The starting design was a 63-residue minibinder with two helices, and it had no reliable placement on its target, a winged helix-turn-helix domain-containing protein from Micrococcales. All structures and outcomes described here were predicted by computer, and none was checked by experiment.

Target sequence: MPEDTTLHVGRCVLDPVARELTCDGEPVQLSPRELQLAHLLMSHADRVVTRREALEAVWGSAARENVLDVYIRYLRARLGADAIATARGIGYRFLG

Starting binder sequence: NIALRRLIRRMGKYAARTLKEIRKILRKSRPGSKKAEKKVRDRLFALIDELQQMFKEFLKEQQ

The two are predicted to dock like this:
């Protein structure tokens, strides 16, 4: 049986192979970095993803600290303000 | 050719949104504000990184 890589979190469904995200059944267009970040957060929706974790996974060791906050704002604009919870001083958790 | 035109359109739209945000930051800030300069640099870094990623994805699609 092929492995199922589709992620379901709250209202959102991500197919990382097809690079397609839907929320409430509606397609959501994401840039490459937005998609990488959404994929990471949805893959670990059961916990807070730390800032360091996200920066390293999406941008690598040279990432500038504030780039994550910019992209979280971008994702919230696309998915809804409540789709991603902030764990102050720690990181972010995807709720969908 | 269609894929390349689509790429240019995506890059243009993303860049325009980012530059609009930068203009707002500069318009609302005092001259010489270090905080505003940092916000602008962060937005520019994000823009350049994203454009590079869009181009890298385009090249992979051409394989």
């Amino acid at each position: 049986m092929p492995e199922d890589t589709t992620l379901h979190v709250g209202r959102c469904v991500l197919d990382p192979v097809a690079r397609e995200l839907t929320c409430d059944g509606e397609p959501v267009q994401l840039s490459p970095r937005e998609l990488q970040l959404a994929h990471l957060l949805m893959s670990h929706a059961d916990r807070v993803v730390t800032r360091r974790e996200a920066l390293e996974a999406v941008w690598g060791s040279a990432a500038r600290e504030n780039v994550l906050d910019v992209y979280i704002r971008y994702l919230r604009a696309r998915l809804g303000a409540d789709a991603i919870a902030t764990a102050r001083g720690i990181g972010y958790r995807f709720l969908g | 050719n269609i894929a390349l035109r689509r790429l240019i359109r995506r890059m243009g739209k993303y860049a325009a949104r980012t530059l609009k945000e930068i203009r707002k930051i500069l318009r609302k800030s005092r001259p010489g504000s270090k905080k505003a300069e940092k916000k602008v640099r962060d937005r520019l870094f994000a823009l350049i990184d994203e454009l590079q990623q869009m181009f890298k994805e385009f090249l992979k699609e051409q394989q």

Each candidate carried one mutation in the binder and was compared with the incumbent, the best design up to that point.

The first candidate, D42N, replaced an aspartate in the second helix with its neutral amide. The aspartate had no assignable partners, since the starting pose was uncertain. Computed binding stayed about level. The asparagine rested against target N66, but this brought no clear advantage, and the starting design remained the incumbent.

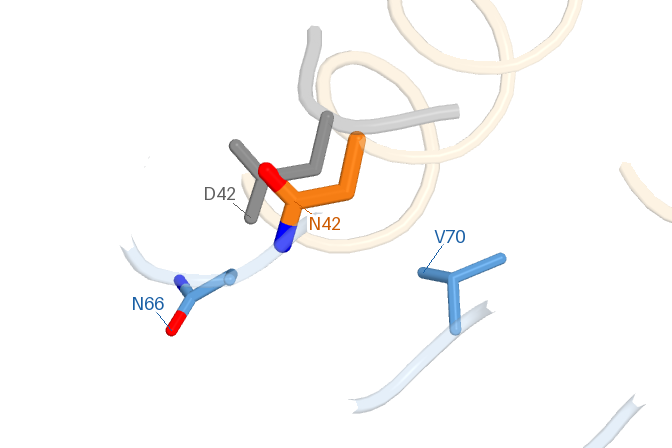
D42N with target N66 and V70, showing the old side chain in gray, the new one in orange and target residues in blue. Here and below, any dashes link polar atoms that lie close in one sampled model; some don't hold up in repeat predictions, and the text doesn't count them.

E50M exchanged a glutamate on the same helix, also without defined partners, for a flexible, nonpolar methionine. The candidate was predicted to bind worse and was dropped. Its placement was still uncertain, so no contact could explain the decline.

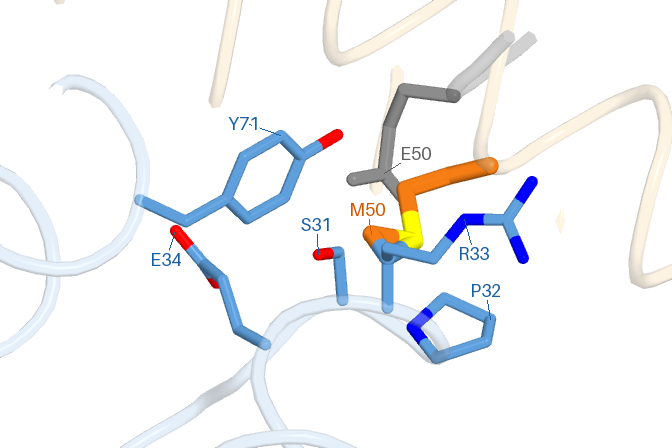
E50M beside target S31, P32, R33, E34 and Y71.

Next door, D49V put a branched, hydrophobic valine in place of another aspartate with no established contacts. It underperformed in silico, again without a dependable pose. Either the lost charge or valine's modest helix propensity might have contributed.

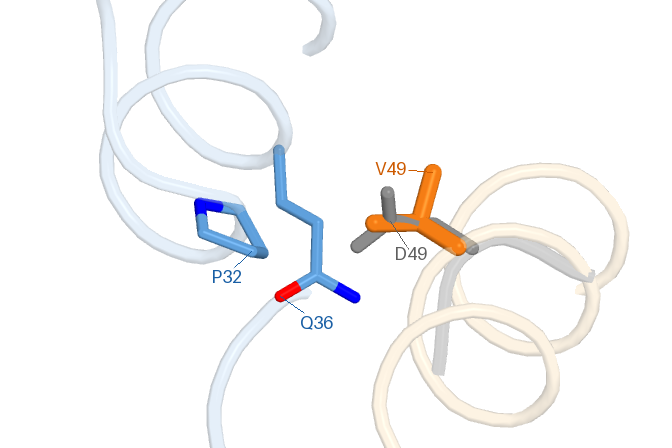
D49V with target P32 and Q36, the old binder laid onto the new pose.

Q53Y introduced an aromatic ring further along the second helix, where the glutamine had no known partner. The modelled interface improved, and this candidate became the incumbent. The binder now had a defined position, with Y53 lying against target P32, R33 and Q36 and hydrogen bonding to Q36. The broad ring probably gave it a foothold on this target helix, as aromatic faces pair well with proline and arginine.

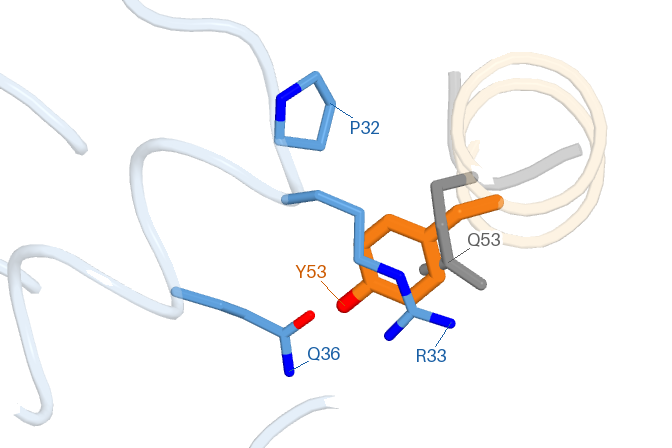
Q53Y with target P32, R33 and Q36.

K39E reversed the charge of a second-helix lysine that made no consistent contact with the target. The mutation was predicted to be tolerated, without benefit, and was not kept. The glutamate found no partner either. Binder E50 stopped packing against target Y71, apparently at little cost.

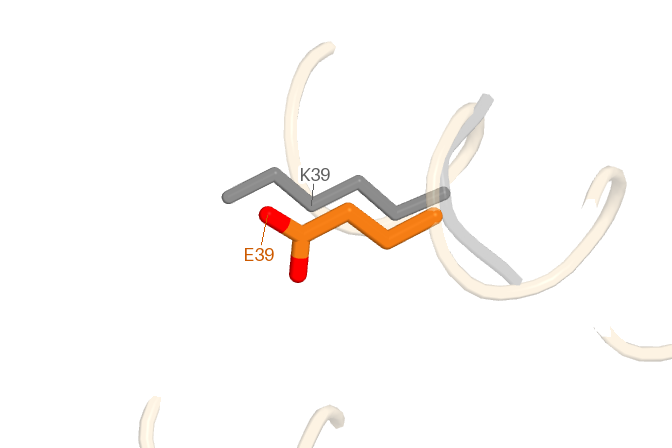
K39E, with no target residue near enough to be drawn.

In the second helix, F45 leaned on R64 in a target loop, and F45E replaced its ring with a carboxylate. Computed binding went up, and the mutation joined Q53Y in the incumbent. The glutamate kept the contact with target R64 and added a salt bridge, suggesting that an opposite charge suited this arginine better than a nonpolar surface did.

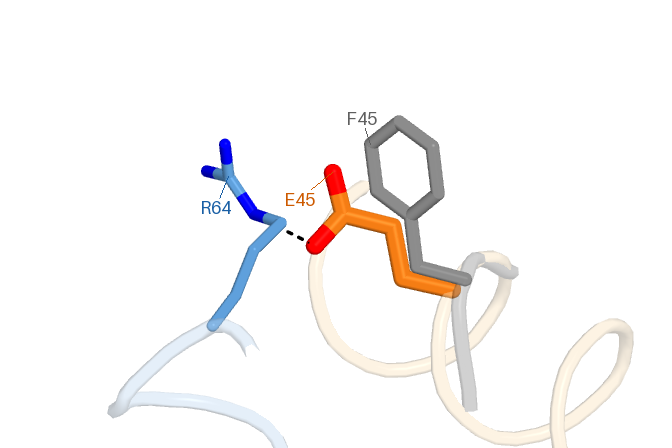
F45E next to target R64.

R10K shortened a basic side chain in the first helix that touched target P32. The candidate performed about the same in silico, so the incumbent stood. The lysine had no lasting hold on the target, and binder Y53 lost its hydrogen bond to target Q36. Neither interaction seemed essential, which pointed to packing as the main contribution of Y53.

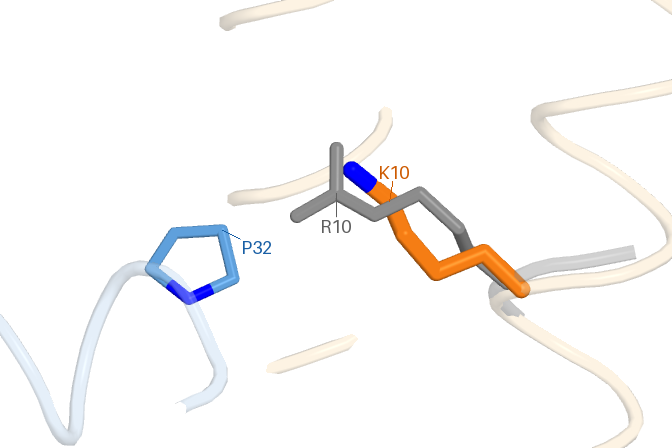
R10K near target P32.

E57R reversed a charge late in the second helix, where the glutamate had no regular target partner. Predicted binding hardly moved, and the mutation was left behind. The arginine reached target P32 but also approached the positive target R19, so added packing and repulsion may have cancelled.

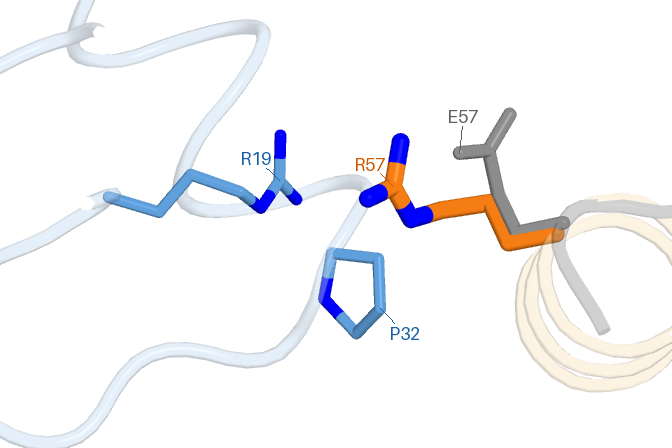
E57R with target R19 and P32.

E50W placed a bulky indole at a position whose contacts were now visible. The glutamate lay against target S31, R33 and Y71, hydrogen bonding to S31, Y71 and the backbone of R33. The candidate was predicted to bind far worse and could no longer be placed reliably. A carboxylate suits the exposed backbone NH groups at the start of a helix, whereas tryptophan could not accept such bonds and probably crowded the site.

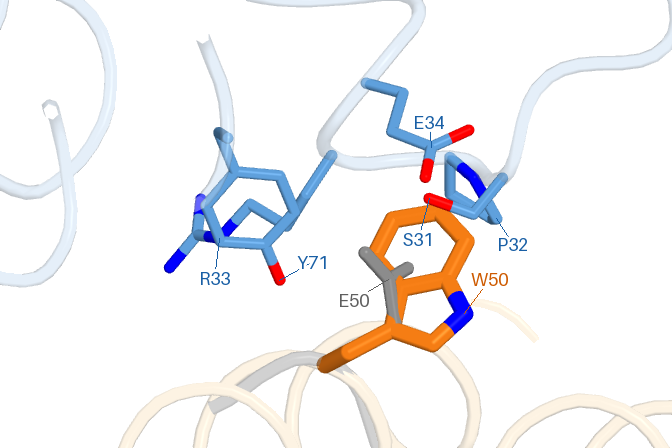
E50W laid onto the earlier design's pose, with target S31, P32, R33, E34 and Y71.

E45L substituted leucine for the glutamate that formed a salt bridge with target R64. The modelled interface deteriorated, and E45 was retained. Leucine still touched the arginine, as phenylalanine had, but could not pair with its charge. With both nonpolar residues trailing glutamate, charge was the likely source of the advantage.

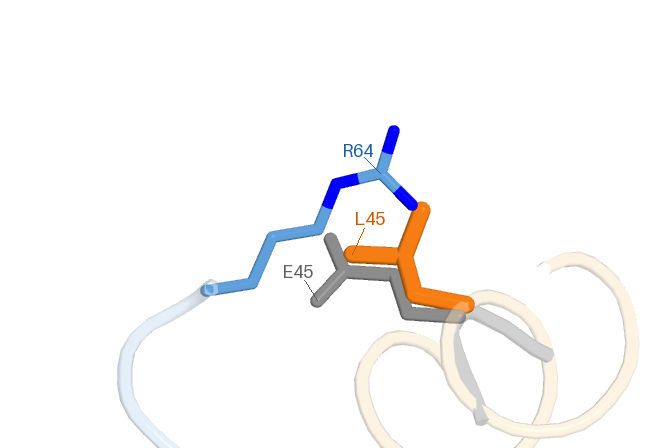
E45L next to target R64.

Binder D49 by now formed a salt bridge with target R33 and hydrogen bonds with target W59 and Y71, and D49F exchanged it for phenylalanine. Computed binding went down sharply, and the pose became uncertain. Although two of those partners were aromatic, they appeared to need an acceptor for their polar groups, which a phenyl ring could not supply.

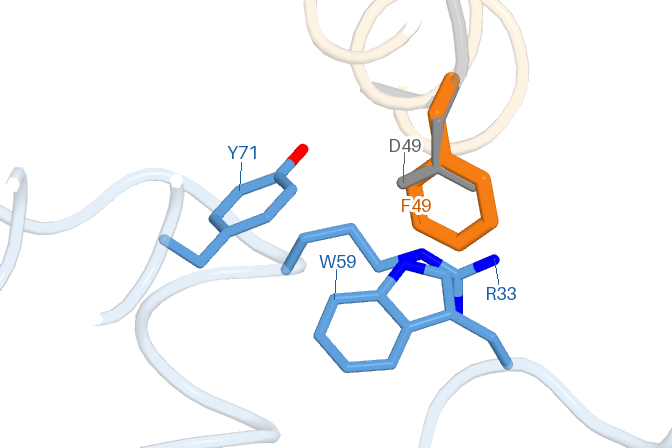
D49F laid onto the earlier design's pose, with target R33, W59 and Y71.

In the first helix, T18Y enlarged a threonine that only grazed target Y74. This candidate outperformed the incumbent in silico by a wide margin and replaced it. The tyrosine lay against Y74 and hydrogen bonded to target S31 and E34. Binder Y14 also gained contacts with target L30 and P32, including a hydrogen bond to the L30 backbone. Meanwhile, binder E45 lost its hold on target R64, and binder E50 ceased to pack against target Y71. Fuller engagement of the first helix seemed to outweigh those losses.

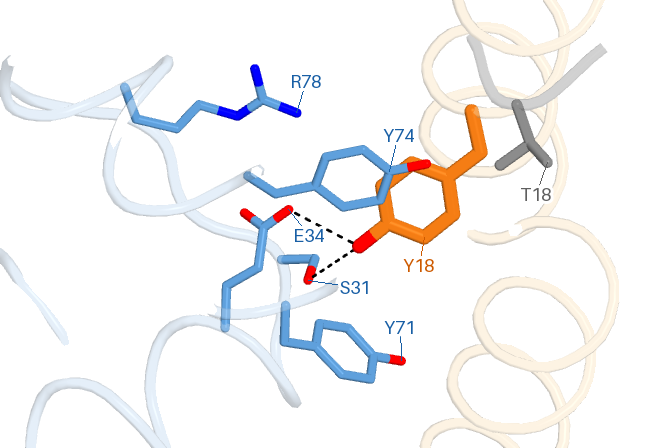
T18Y among target S31, E34, Y71, Y74 and R78.

R17S trimmed the neighboring arginine, which made a salt bridge with target E34, hydrogen bonded to the backbone of target Q29 and lay against the like-charged target R78. The mutation was predicted to be severely damaging, and no trustworthy pose remained. Serine was presumably too short to reach these partners, and any relief from repulsion did not compensate.

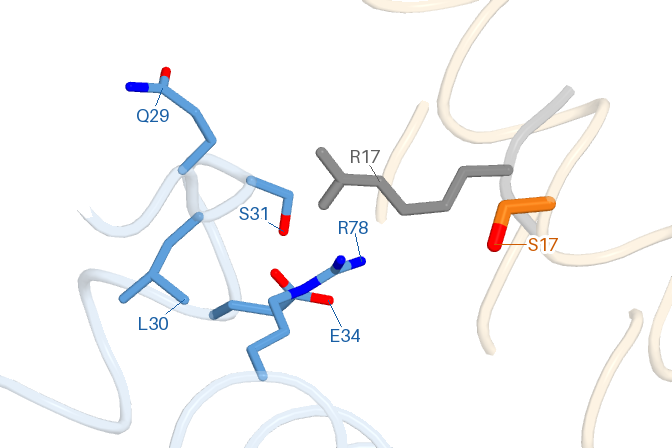
R17S with target Q29, L30, S31, E34 and R78.

E50R reversed the charge of the glutamate that hydrogen bonded to target S31, Y71 and the R33 backbone. Computed binding fell steeply, and the binder lost its defined position. The likely cause was that arginine brought a long, positive hydrogen bond donor to a site that already offered donors and a positive charge.

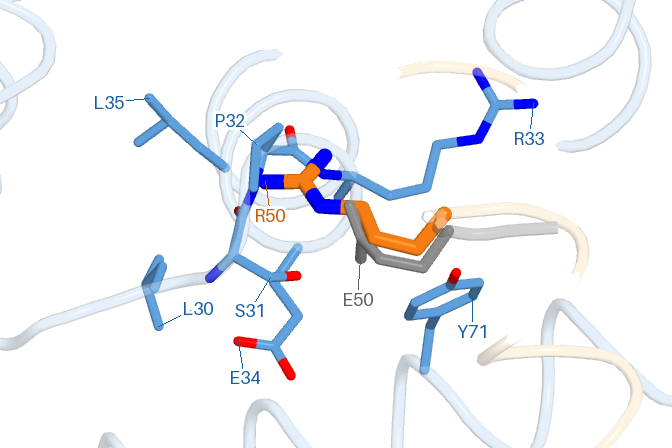
E50R laid onto the earlier design's pose, with target L30 through L35 and Y71.

I25V removed one carbon from a first-helix residue that had no persistent contact with the target. The candidate was predicted to bind better and became the incumbent. Valine did not engage the target either, but binder Y18 and D49 both gained packing against target Y71. A small adjustment of the helices might have been responsible, though no contact at position 25 explained the gain.

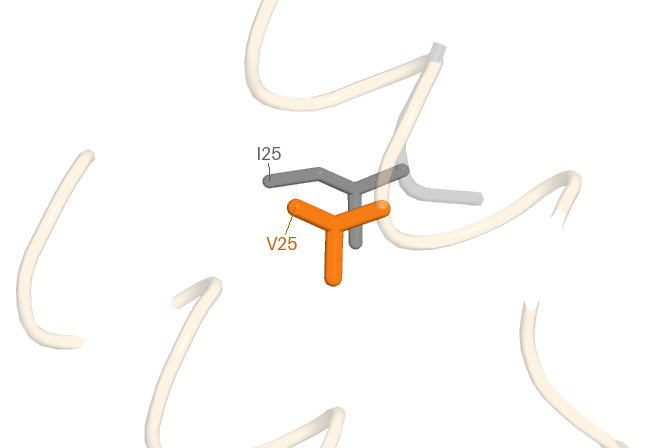
I25V, with no target residue close enough to be shown.

Y18V put valine in place of the tyrosine that touched target Y71 and Y74 and hydrogen bonded to target S31 and E34. The modelled interface deteriorated greatly. Valine kept only the Y74 contact, and binder Y14 let go of target L30 and P32, although binder E50 regained a hydrogen bond to target Y71. Like the original threonine, valine seemed too short to span the aromatic and polar parts of this site.

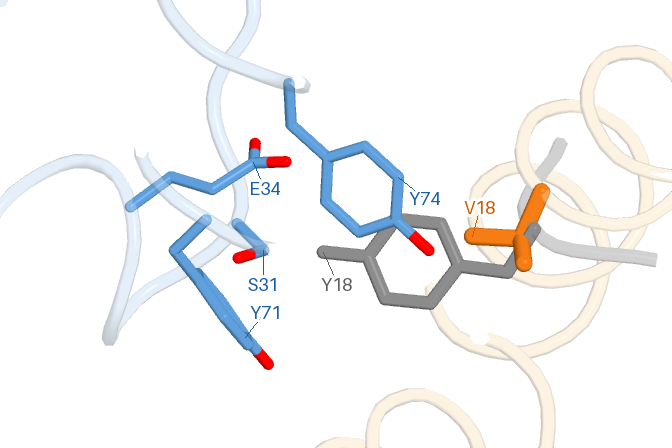
Y18V with target S31, E34, Y71 and Y74.

One helical turn along, E21 rested on target Y74, and E21L made this position hydrophobic. The candidate underperformed in silico. Leucine still met Y74, and binder E50 gained a hydrogen bond to target Y71, but binder Y18 and D49 no longer packed against that ring. The cost may therefore have arisen away from the mutation itself.

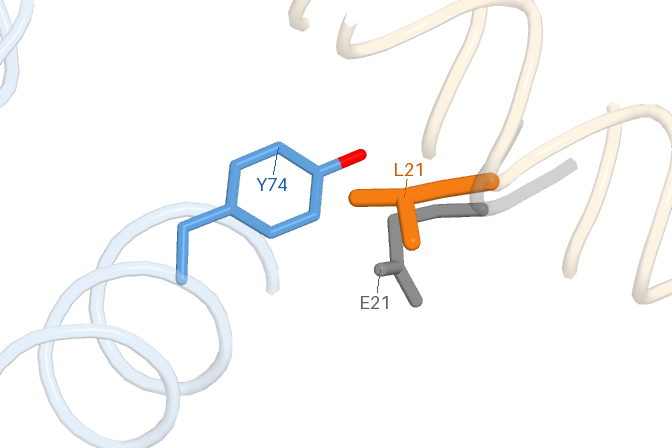
E21L beside target Y74.

E50D kept the charge but shortened the glutamate, which lay against target S31 and R33 and hydrogen bonded to S31 and the R33 backbone. Computed binding went down. Aspartate preserved the hydrogen bonds but lost the packing on S31, and binder D49 lost contact with target V67. Reach thus appeared to matter as well as charge.

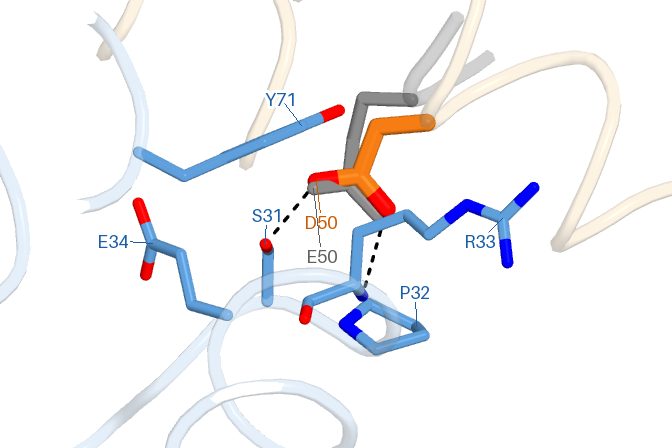
E50D with target S31, P32, R33, E34 and Y71.

D49F was then tried on the newer incumbent, where the aspartate made salt bridges with target R33 and R64, hydrogen bonded to target W59 and Y71, and nestled against both rings and target V67. The candidate was again predicted to bind far worse, with no dependable placement. Phenylalanine probably both dismantled this polar network and overfilled its space.

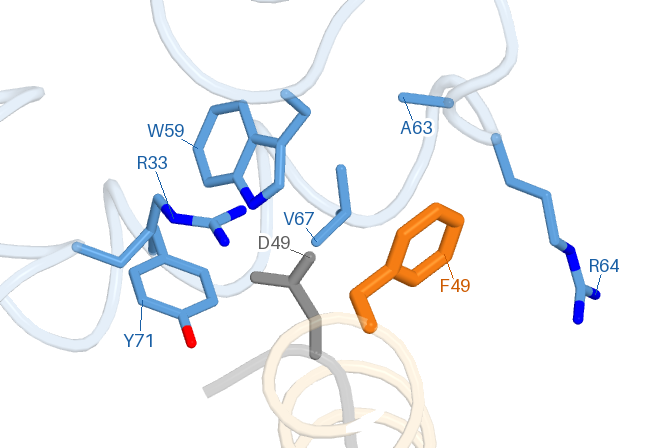
D49F among target R33, W59, A63, R64, V67 and Y71.

The best design overall carried T18Y, I25V, F45E and Q53Y. It was predicted to bind far better than the starting design, and its interface was modelled with confidence.

Final binder sequence: NIALRRLIRRMGKYAARYLKEIRKVLRKSRPGSKKAEKKVRDRLEALIDELQYMFKEFLKEQQ

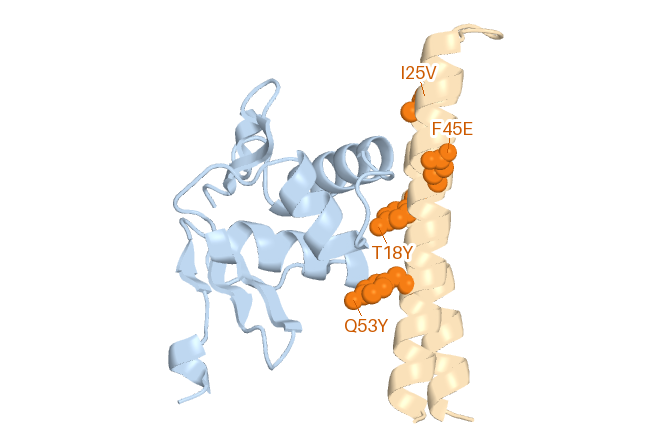
The final complex, with the target in pale blue, the binder in pale orange and side chains that differ from the start as orange spheres.

The predictions favored a binder with two acidic side chains at the center of its second helix. Aspartate at 49 paired with target R33 and R64 and bonded to target W59 and Y71, while glutamate at 50 had the length to fit against target S31 and the R33 backbone. Tyrosine at 53 covered the target helix around P32. Glutamate at 45 helped when introduced, but its salt bridge did not survive into the final model. Binder D42, R43, A46 and M54 completed this face, with their preferences largely untested.

On the first helix, the predictions favored long side chains with polar tips: arginine at 17 to reach target E34 and Q29, and tyrosine at 18 to link target S31 and E34 with Y71 and Y74. Binder Y14, never itself mutated, lay along target L30 to P32. Glutamate was preferred to leucine at 21, and valine to isoleucine at 25, outside the interface. The changes to avoid were small residues at 17 or 18, hydrophobic replacements for the acids at 49 and 50, and a shorter or positively charged side chain at 50.